Client: A phenylalanine, the second of an adjacent pair, stands out in the site on this target, a bacterial HTH hxlR-type domain-containing protein.

The target sequence is: MRRYANSTSFKRSNCAVACTLDLIGDKWTLLIIRDMFFGKTRYKEFQDSEEGIPTNILTNRLRKLESAGLVAKSPYQKNPVRYEYRLTEAGRSLGPILKSIINWAGEYIPGVRRPKASQTRTTG

The starting design, a 63-residue minibinder, is: MSKFERFVAKLRREHDDVAAFAKAFLGENAERTGRFTRRDVERFARNLSRRARRIARRVFRSL

Structure prediction before any mutation:
């Protein structure tokens, strides 16, 4: 496994929260990760997301995720070559974080709950 | 193996990332309550890509 965040100097601080935000804390990166957890693997699928990620940003963020060792890019077709993007083991370890975000938002942000026709907030 | 554990195992053979999300999203409740139903799978699948949703449904039916 590639070393995660292979840097000897921190962007702002060595705080775990700050380091995490420096890596995935923009408005787009977690949406790309979400889409991979949801089974999307191809560039067009990420590009076509409801949130409408700009192409230059999507390209940049996929490179950043690959460089950080959270995502692996591999060909699935030749002529023309086409790539798929999948989470690495390190990337998949973000699953509990994604779950916590979904649960917190569903509990505390009105109108956020993903389609569950019978409910407007989490029962549990 | 529990029904949920069989679901995740079969799903992992199809798609590691989706299986990891299923484990994170459904696992705590399934293990705590002992319940894992079609309603749980449909709620989970609602978030998935079309292909992944078909896989999750097929895997659940095969349990």
């Amino acid at each position: 496994m590639r070393r995660y965040a292979n840097s000897t100097s921190f962007k702002r601080s060595n705080c775990a929260v700050a380091c995490t935000l420096d890596l995935i804390g923009d408005k787009w990166t977690l949406l790309i990760i979400r889409d991979m957890f949801f089974g999307k693997t191809r560039y067009k699928e990420f590009q076509d997301s409801e949130e409408g990620i700009p192409t230059n940003i999507l390209t940049n963020r996929l490179r950043k995720l690959e460089s950080a060792g959270l995502v692996a890019k591999s060909p699935y077709q030749k002529n023309p070559v086409r790539y798929e993007y999948r989470l690495t083991e390190a990337g998949r370890s973000l699953g509990p974080i994604l779950k916590s975000i979904i649960n917190w938002a569903g509990e505390y942000i009105p109108g956020v709950r993903r389609p569950k026709a019978s409910q407007t907030r989490t029962t549990g | 193996m529990s029904k949920f554990e069989r679901f995740v195992a079969k799903l992992r053979r199809e798609h590691d990332d989706v299986a990891a999300f299923a484990k994170a999203f459904l696992g705590e409740n399934a293990e705590r309550t002992g319940r894992f139903t079609r309603r749980d799978v449909e709620r989970f699948a609602r978030n998935l890509s079309r292909r992944a949703r078909r896989i999750a449904r097929r895997v659940f039916r095969s349990l």

How do they meet?

Consultant: That residue is target F38. Binder F21, N47 and L48 gather around it, and binder S49 forms a backbone-to-backbone hydrogen bond with it. The binder's second helix also runs along the target helix bearing R92, G95 and K99. All the structures and binding effects here are computed, and none has been tested by experiment.

Client: The first variant combines H15S and F21R. Binder H15, in a loop, rests against target G39, while F21, in helix 2, contacts target F37, F38 and L98. Would it be preferred over the start?

Consultant: No, the start is predicted to bind far better and remains the running best. The variant has no reliable placement on the target. A charged arginine probably suits that hydrophobic patch poorly, though either mutation could contribute.

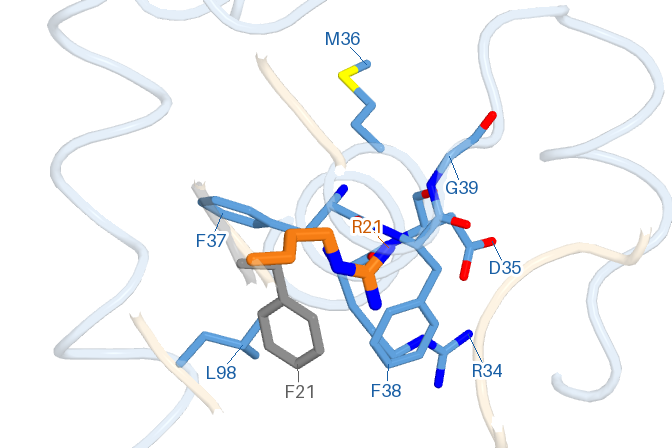
F21R overlaid on the earlier pose near target F37, F38 and L98, with the old side chain gray, the new one orange and target residues blue. Only one of the repeated predictions is pictured each time, with dashes for its possible hydrogen bonds; a bond that most other predictions lack is treated as absent in the text.

Client: Binder V18, in helix 2, only grazes target F37, F38 and G39. Would V18M be a step backward?

Consultant: Yes, predicted binding worsens greatly, and no clear bound arrangement emerges. Light contact need not mean spare room, and the longer methionine may crowd the target.

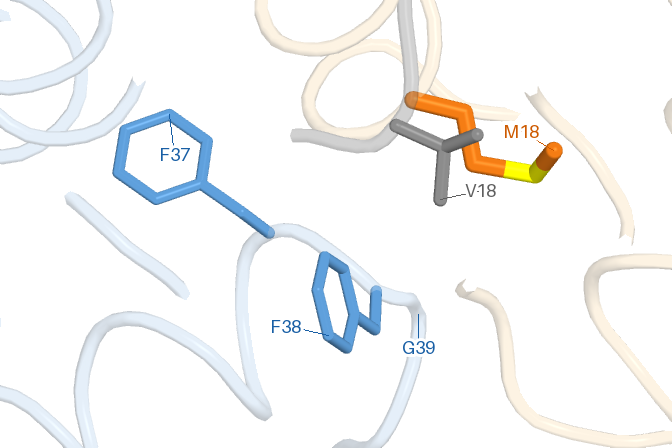
V18M overlaid on the earlier pose beside target F37, F38 and G39.

Client: Binder D17, in helix 2, lies against target L87 and R92, hydrogen bonding to the L87 backbone and forming a salt bridge with R92. Does D17R weaken or strengthen the association?

Consultant: It weakens it severely in the predictions, leaving the pose uncertain. Arginine cannot accept a hydrogen bond as aspartate does, and it would probably repel target R92.

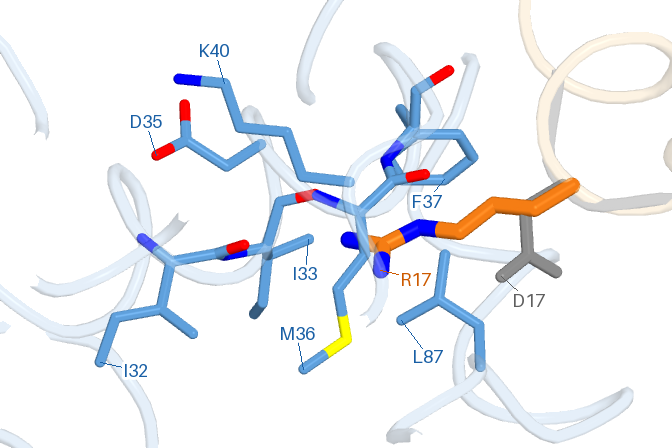
D17R overlaid on the earlier pose near target M36, F37 and L87.

Client: Is F21L, at the binder position touching target F37, F38 and L98, likely to make the binder stickier?

Consultant: No, it is predicted to be far less sticky, with no dependable pose. Leucine is still hydrophobic, so the patch seems to need more than that, perhaps the reach and flat face of an aromatic ring.

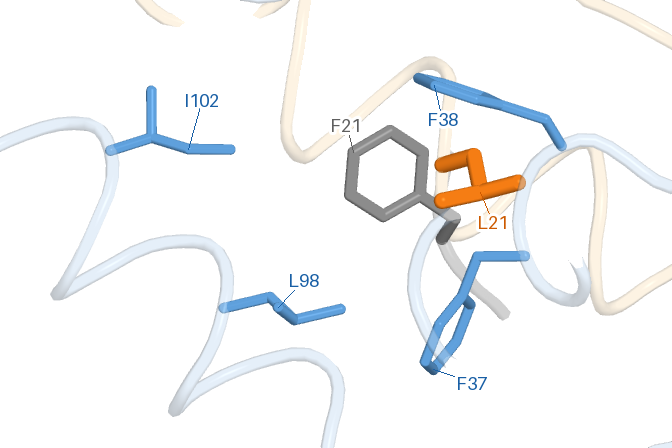
F21L with target F37, F38, L98 and I102.

Client: Binder D16, at the start of helix 2, leans on target R92. How does D16W change affinity?

Consultant: It probably lowers it, according to the modeling. The binder's placement becomes unclear, so contacts offer no explanation. Tryptophan may simply be too bulky there.

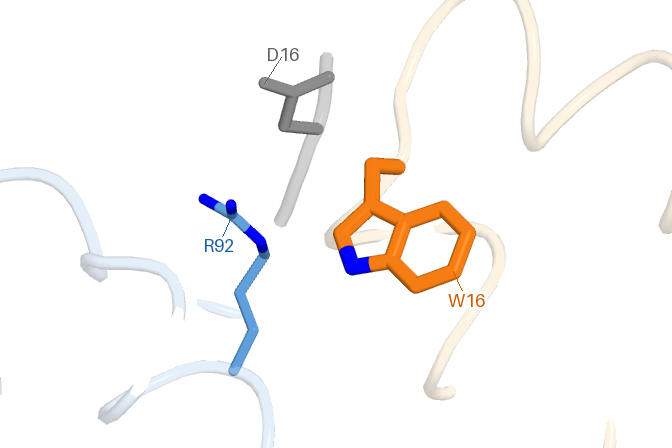
D16W beside target R92.

Client: Binder H15 touches target G39, and binder R46, in helix 3, brushes target P115 and K116. Would H15E with R46Y disrupt binding?

Consultant: Yes, predicted binding is badly disrupted, and no trustworthy complex emerges. Glutamate might sit poorly against the target's loop backbone, but its effect cannot be separated from the tyrosine's.

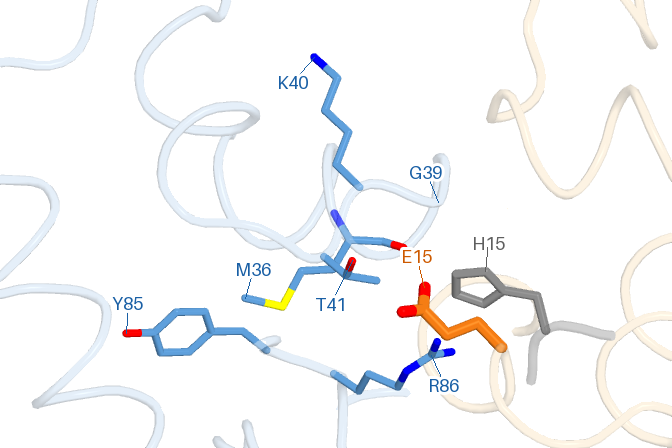
H15E overlaid on the earlier pose near target G39, K40 and R86.

Client: D16P replaces the same binder aspartate that leans on target R92. Would this variant be preferred over the running best?

Consultant: Yes, it is predicted to bind better, and D16P is carried forward. Proline keeps the contact with target R92, although binder F21 loses touch with target L98. The contacts do not explain the gain. Proline often fits a helix's first turn, and its rigidity may steady neighboring D17.

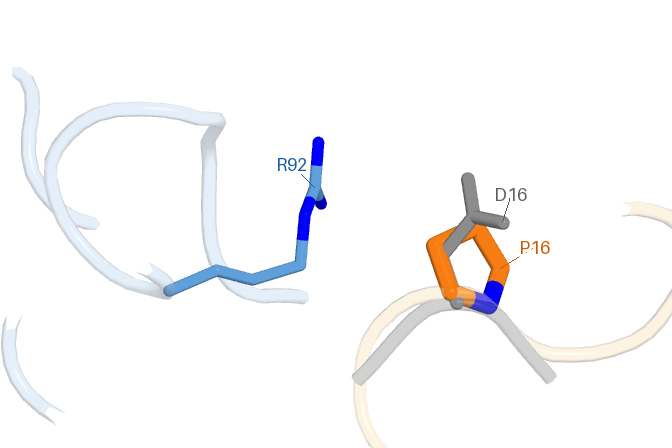
D16P beside target R92.

Client: Farther along helix 2, binder E28 forms a salt bridge with target K99. Would E28A be a step backward?

Consultant: Yes, computed binding worsens sharply, and the pose is no longer well defined. Alanine cannot pair with lysine, which suggests that the bridge helps secure this part of the helix.

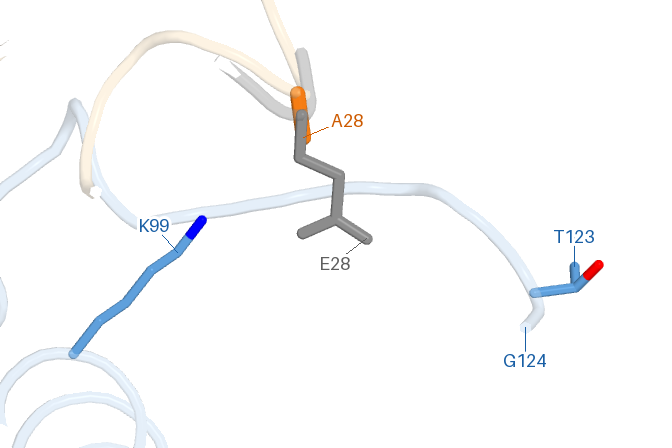
E28A with target K99, T123 and G124.

Client: Binder R32, also in helix 2, has no lasting contact with the target. Does R32P weaken or strengthen the association?

Consultant: It is predicted to weaken it greatly, with no convincing bound position. Proline lacks the backbone hydrogen needed this late in a helix, so it may distort the segment carrying much of the interface.

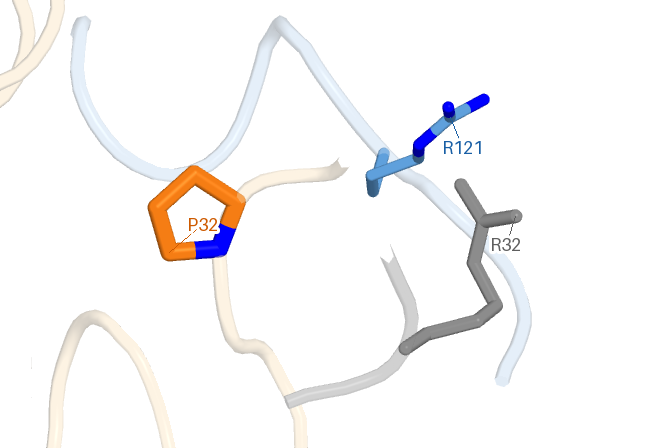
R32P overlaid on the earlier pose near target R121.

Client: Binder D17 engages target L87 and R92. Binder A24, in the same helix, sits against target G95, and its backbone hydrogen bonds to target K99. Is D17Y with A24T likely to make the binder stickier?

Consultant: No, the prediction is much less sticky, with the pose unresolved. Tyrosine removes the charge that pairs with target R92, and branched threonine may crowd target G95. Either could be responsible.

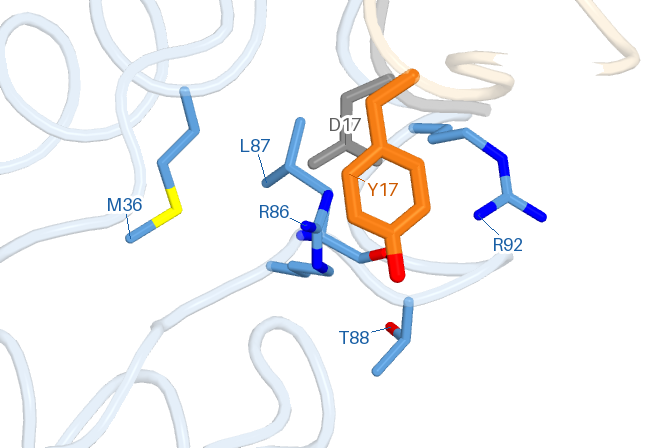
D17Y with target M36, R86, L87 and R92.

Client: In helix 2, binder V18 skims target F37, F38 and G39, while binder T33 makes no consistent contact. How does V18N with T33I change affinity?

Consultant: Expected affinity falls steeply, and the binder cannot be placed reliably. Polar asparagine may be unwelcome beside the target's phenylalanines, though T33I could also matter.

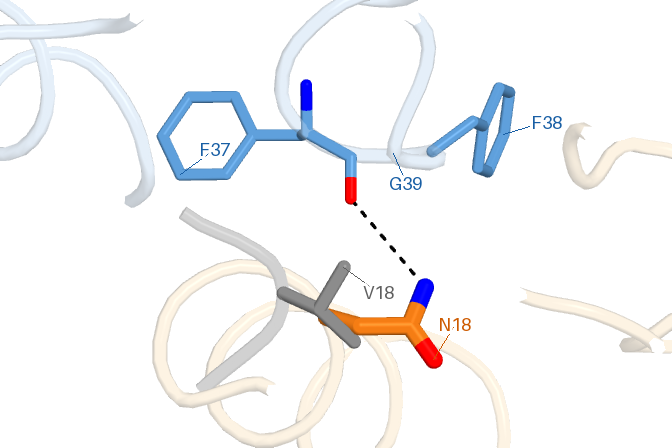
V18N beside target F37, F38 and G39.

Client: Binder D17 bonds to the target's L87 backbone and pairs with its R92, while binder E28 pairs with target K99. Would D17N with E28D disrupt binding?

Consultant: Yes, modeled binding is weaker. Binder N17 keeps the backbone bond and touches target M36, R86 and L87, but loses R92. Binder D28 still bridges to target K99, and binder H15 gains a hydrogen bond to the target's G39 backbone. The lost charge is a plausible cause, although shortening E28 may cost something too.

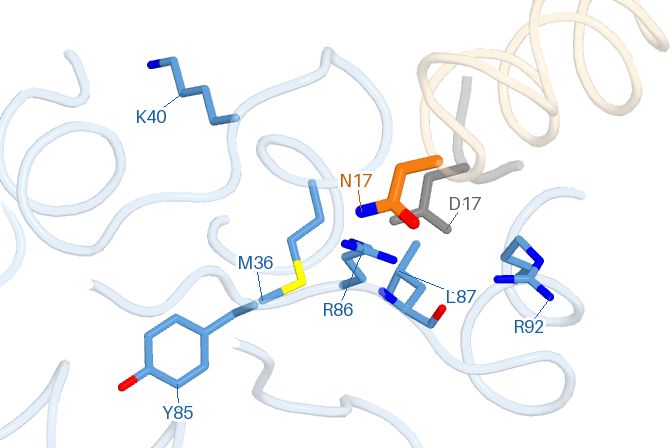
D17N with target M36, R86, L87 and R92.

Client: Binder N47, in helix 3, contacts target F38 and P115 and hydrogen bonds to the target's K116 backbone. Would N47Y be preferred over the running best?

Consultant: Yes, it is predicted to bind far better, so N47Y joins D16P. Tyrosine gives up that hydrogen bond and lies against target F38, R114 and P115. Binder F21 now reaches target L98 and I102, and binder R51 bonds to the target's G39 backbone, while binder A24 loses its bond to target K99. The ring probably fills the space between the target's phenylalanine and proline better, helping the interface settle.

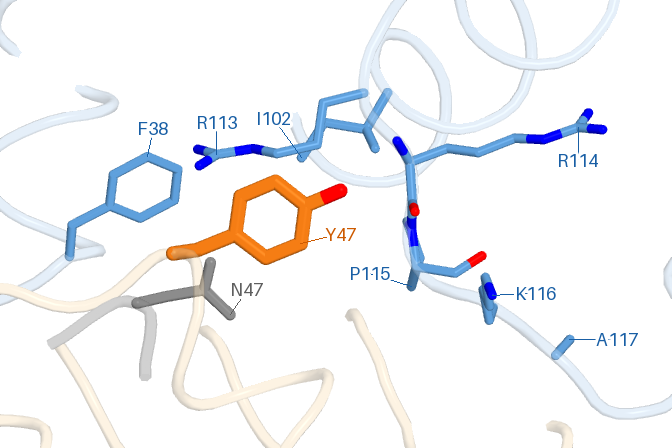
N47Y with target F38, I102, R114, P115 and K116.

Client: Binder F21 now contacts target F37, F38, L98 and I102. Binder R51, in helix 4, hydrogen bonds to target G39 and T41 and forms a salt bridge with target E45, though it lies near the target's positive R42. Would F21L with R51E be a step backward?

Consultant: Yes, a large one in the predictions, with no credible pose. F21L was already damaging alone. Reversing the charge at binder position 51 could add repulsion from target E45, but its share is unknown.

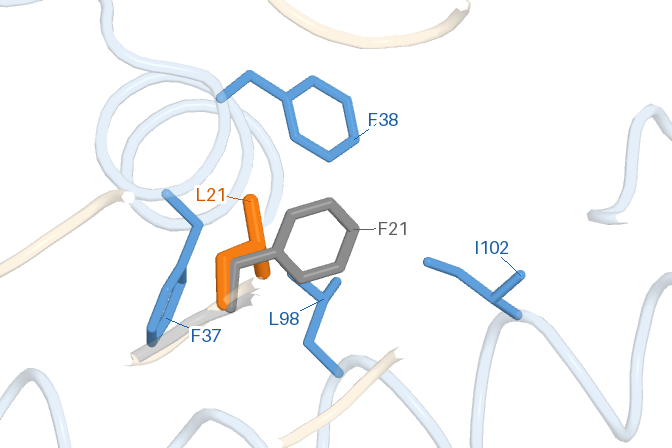
F21L overlaid on the earlier pose near target F37, F38, L98 and I102.

Client: Binder R50, in helix 4, has no regular partner on the target. Does R50P weaken or strengthen the association?

Consultant: It weakens the modeled association. Proline finds no steady partner either, and neighboring R51 loses its links to target G39, T41 and E45. The restricted backbone may turn that arginine away.

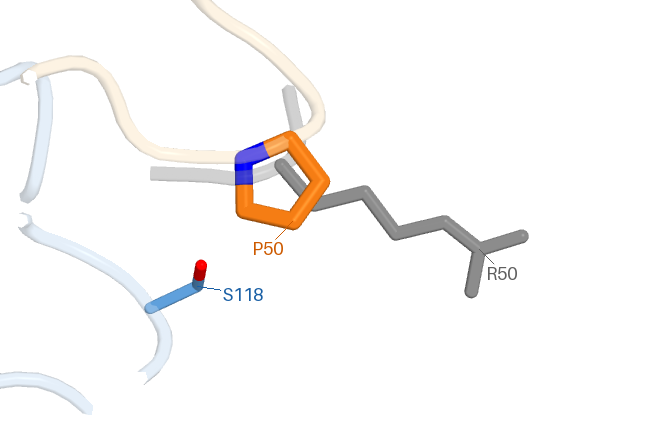
R50P with target S118.

Client: Binder H15 touches target G39 and bonds to its backbone, while binder D17 still holds target L87 and R92. Is H15D with D17A likely to make the binder stickier?

Consultant: No, it is expected to be far less sticky. Binder D15 forms a salt bridge with target R86, but binder A17 merely touches target R92, and binder R51 loses target T41 and E45. The new charge pair apparently cannot replace the polar contacts given up.

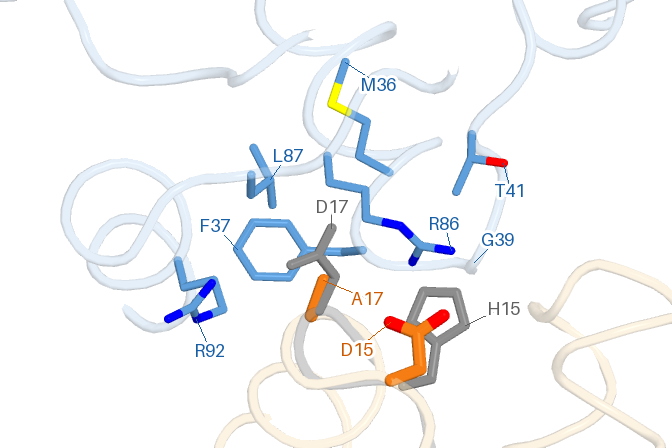
D17A and H15D with target G39, R86, L87 and R92.

Client: Binder F25, in helix 2, just reaches target K99, and binder R46 now has no persistent contact. How does F25M with R46G change affinity?

Consultant: It probably raises it, according to the predictions, and both mutations enter the running best. Binder M25 settles against target K99 and I102, while binder G46 lightly brushes target P115 and K116. Flexible methionine may fit better than the ring, and removing arginine may ease repulsion near target K116. Neither mutation can be credited alone.

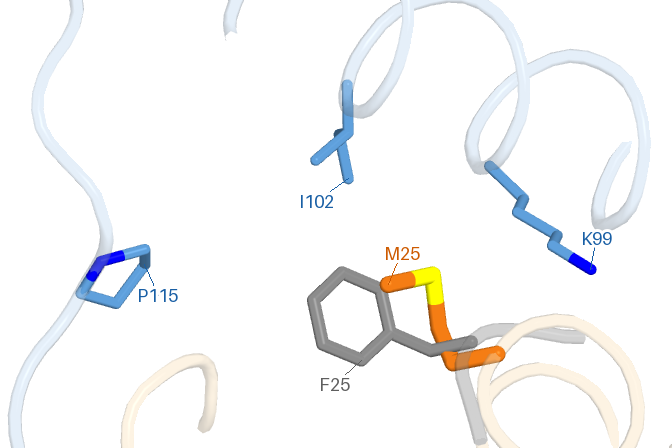
F25M with target K99, I102 and P115.

Client: Binder A20, in helix 2, rests against target R92. Would A20F disrupt binding?

Consultant: Yes, predicted binding suffers heavily, and the bound arrangement is uncertain. The helices probably approach too closely here to admit a phenyl ring, so alanine stays.

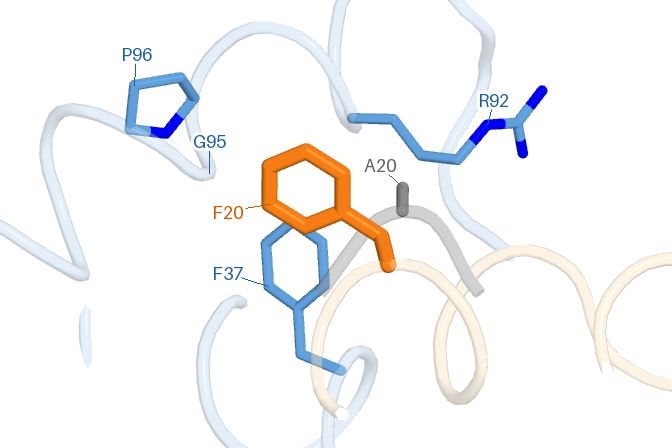
A20F with target F37, R92, G95 and P96.

Client: Which design comes out best overall?

Consultant: The one carrying D16P, F25M, R46G and N47Y. It is predicted to bind far better than the start, with a confidently modeled interface.

Its sequence is: MSKFERFVAKLRREHPDVAAFAKAMLGENAERTGRFTRRDVERFAGYLSRRARRIARRVFRSL

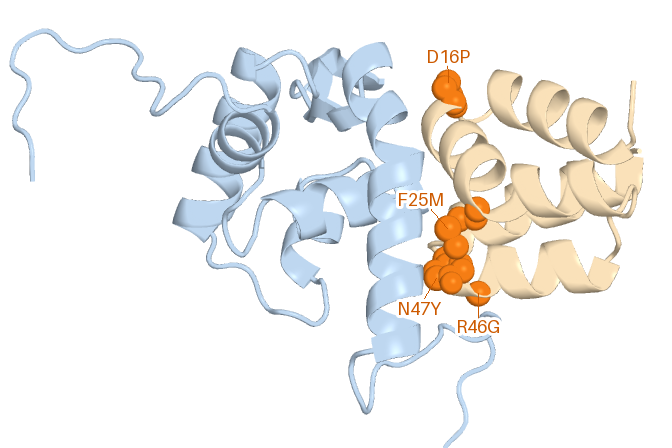
The final complex, with the target pale blue, the binder pale orange and side chains that differ from the start as orange spheres.

Client: What does this target want from a binder?

Consultant: The predictions favor aromatic rings around target F38. Binder F21 covers target F37, F38, L98 and I102, and binder Y47 meets target F38, I102 and P115 in the final design. Binder L48 and the S49 backbone complete that grip, with H15 bonding to the backbone of target G39 beside it.

Along helix 2, they favor acidic side chains flanking this hydrophobic center: D17 for target R92 and the L87 backbone, and E28 for target K99. Between them, small residues seem to fit best, namely V18, A20 and, less certainly, A24. Proline suits binder position 16, and M25 with G46 is favored as a pair.

They argue against leucine at binder position 21, added bulk at 16, 18 or 20, and loss of the negative charge at 17 or 28. They also disfavor proline at 32 or 50, where a residue with no steady target contact may still shape the backbone that positions its neighbors.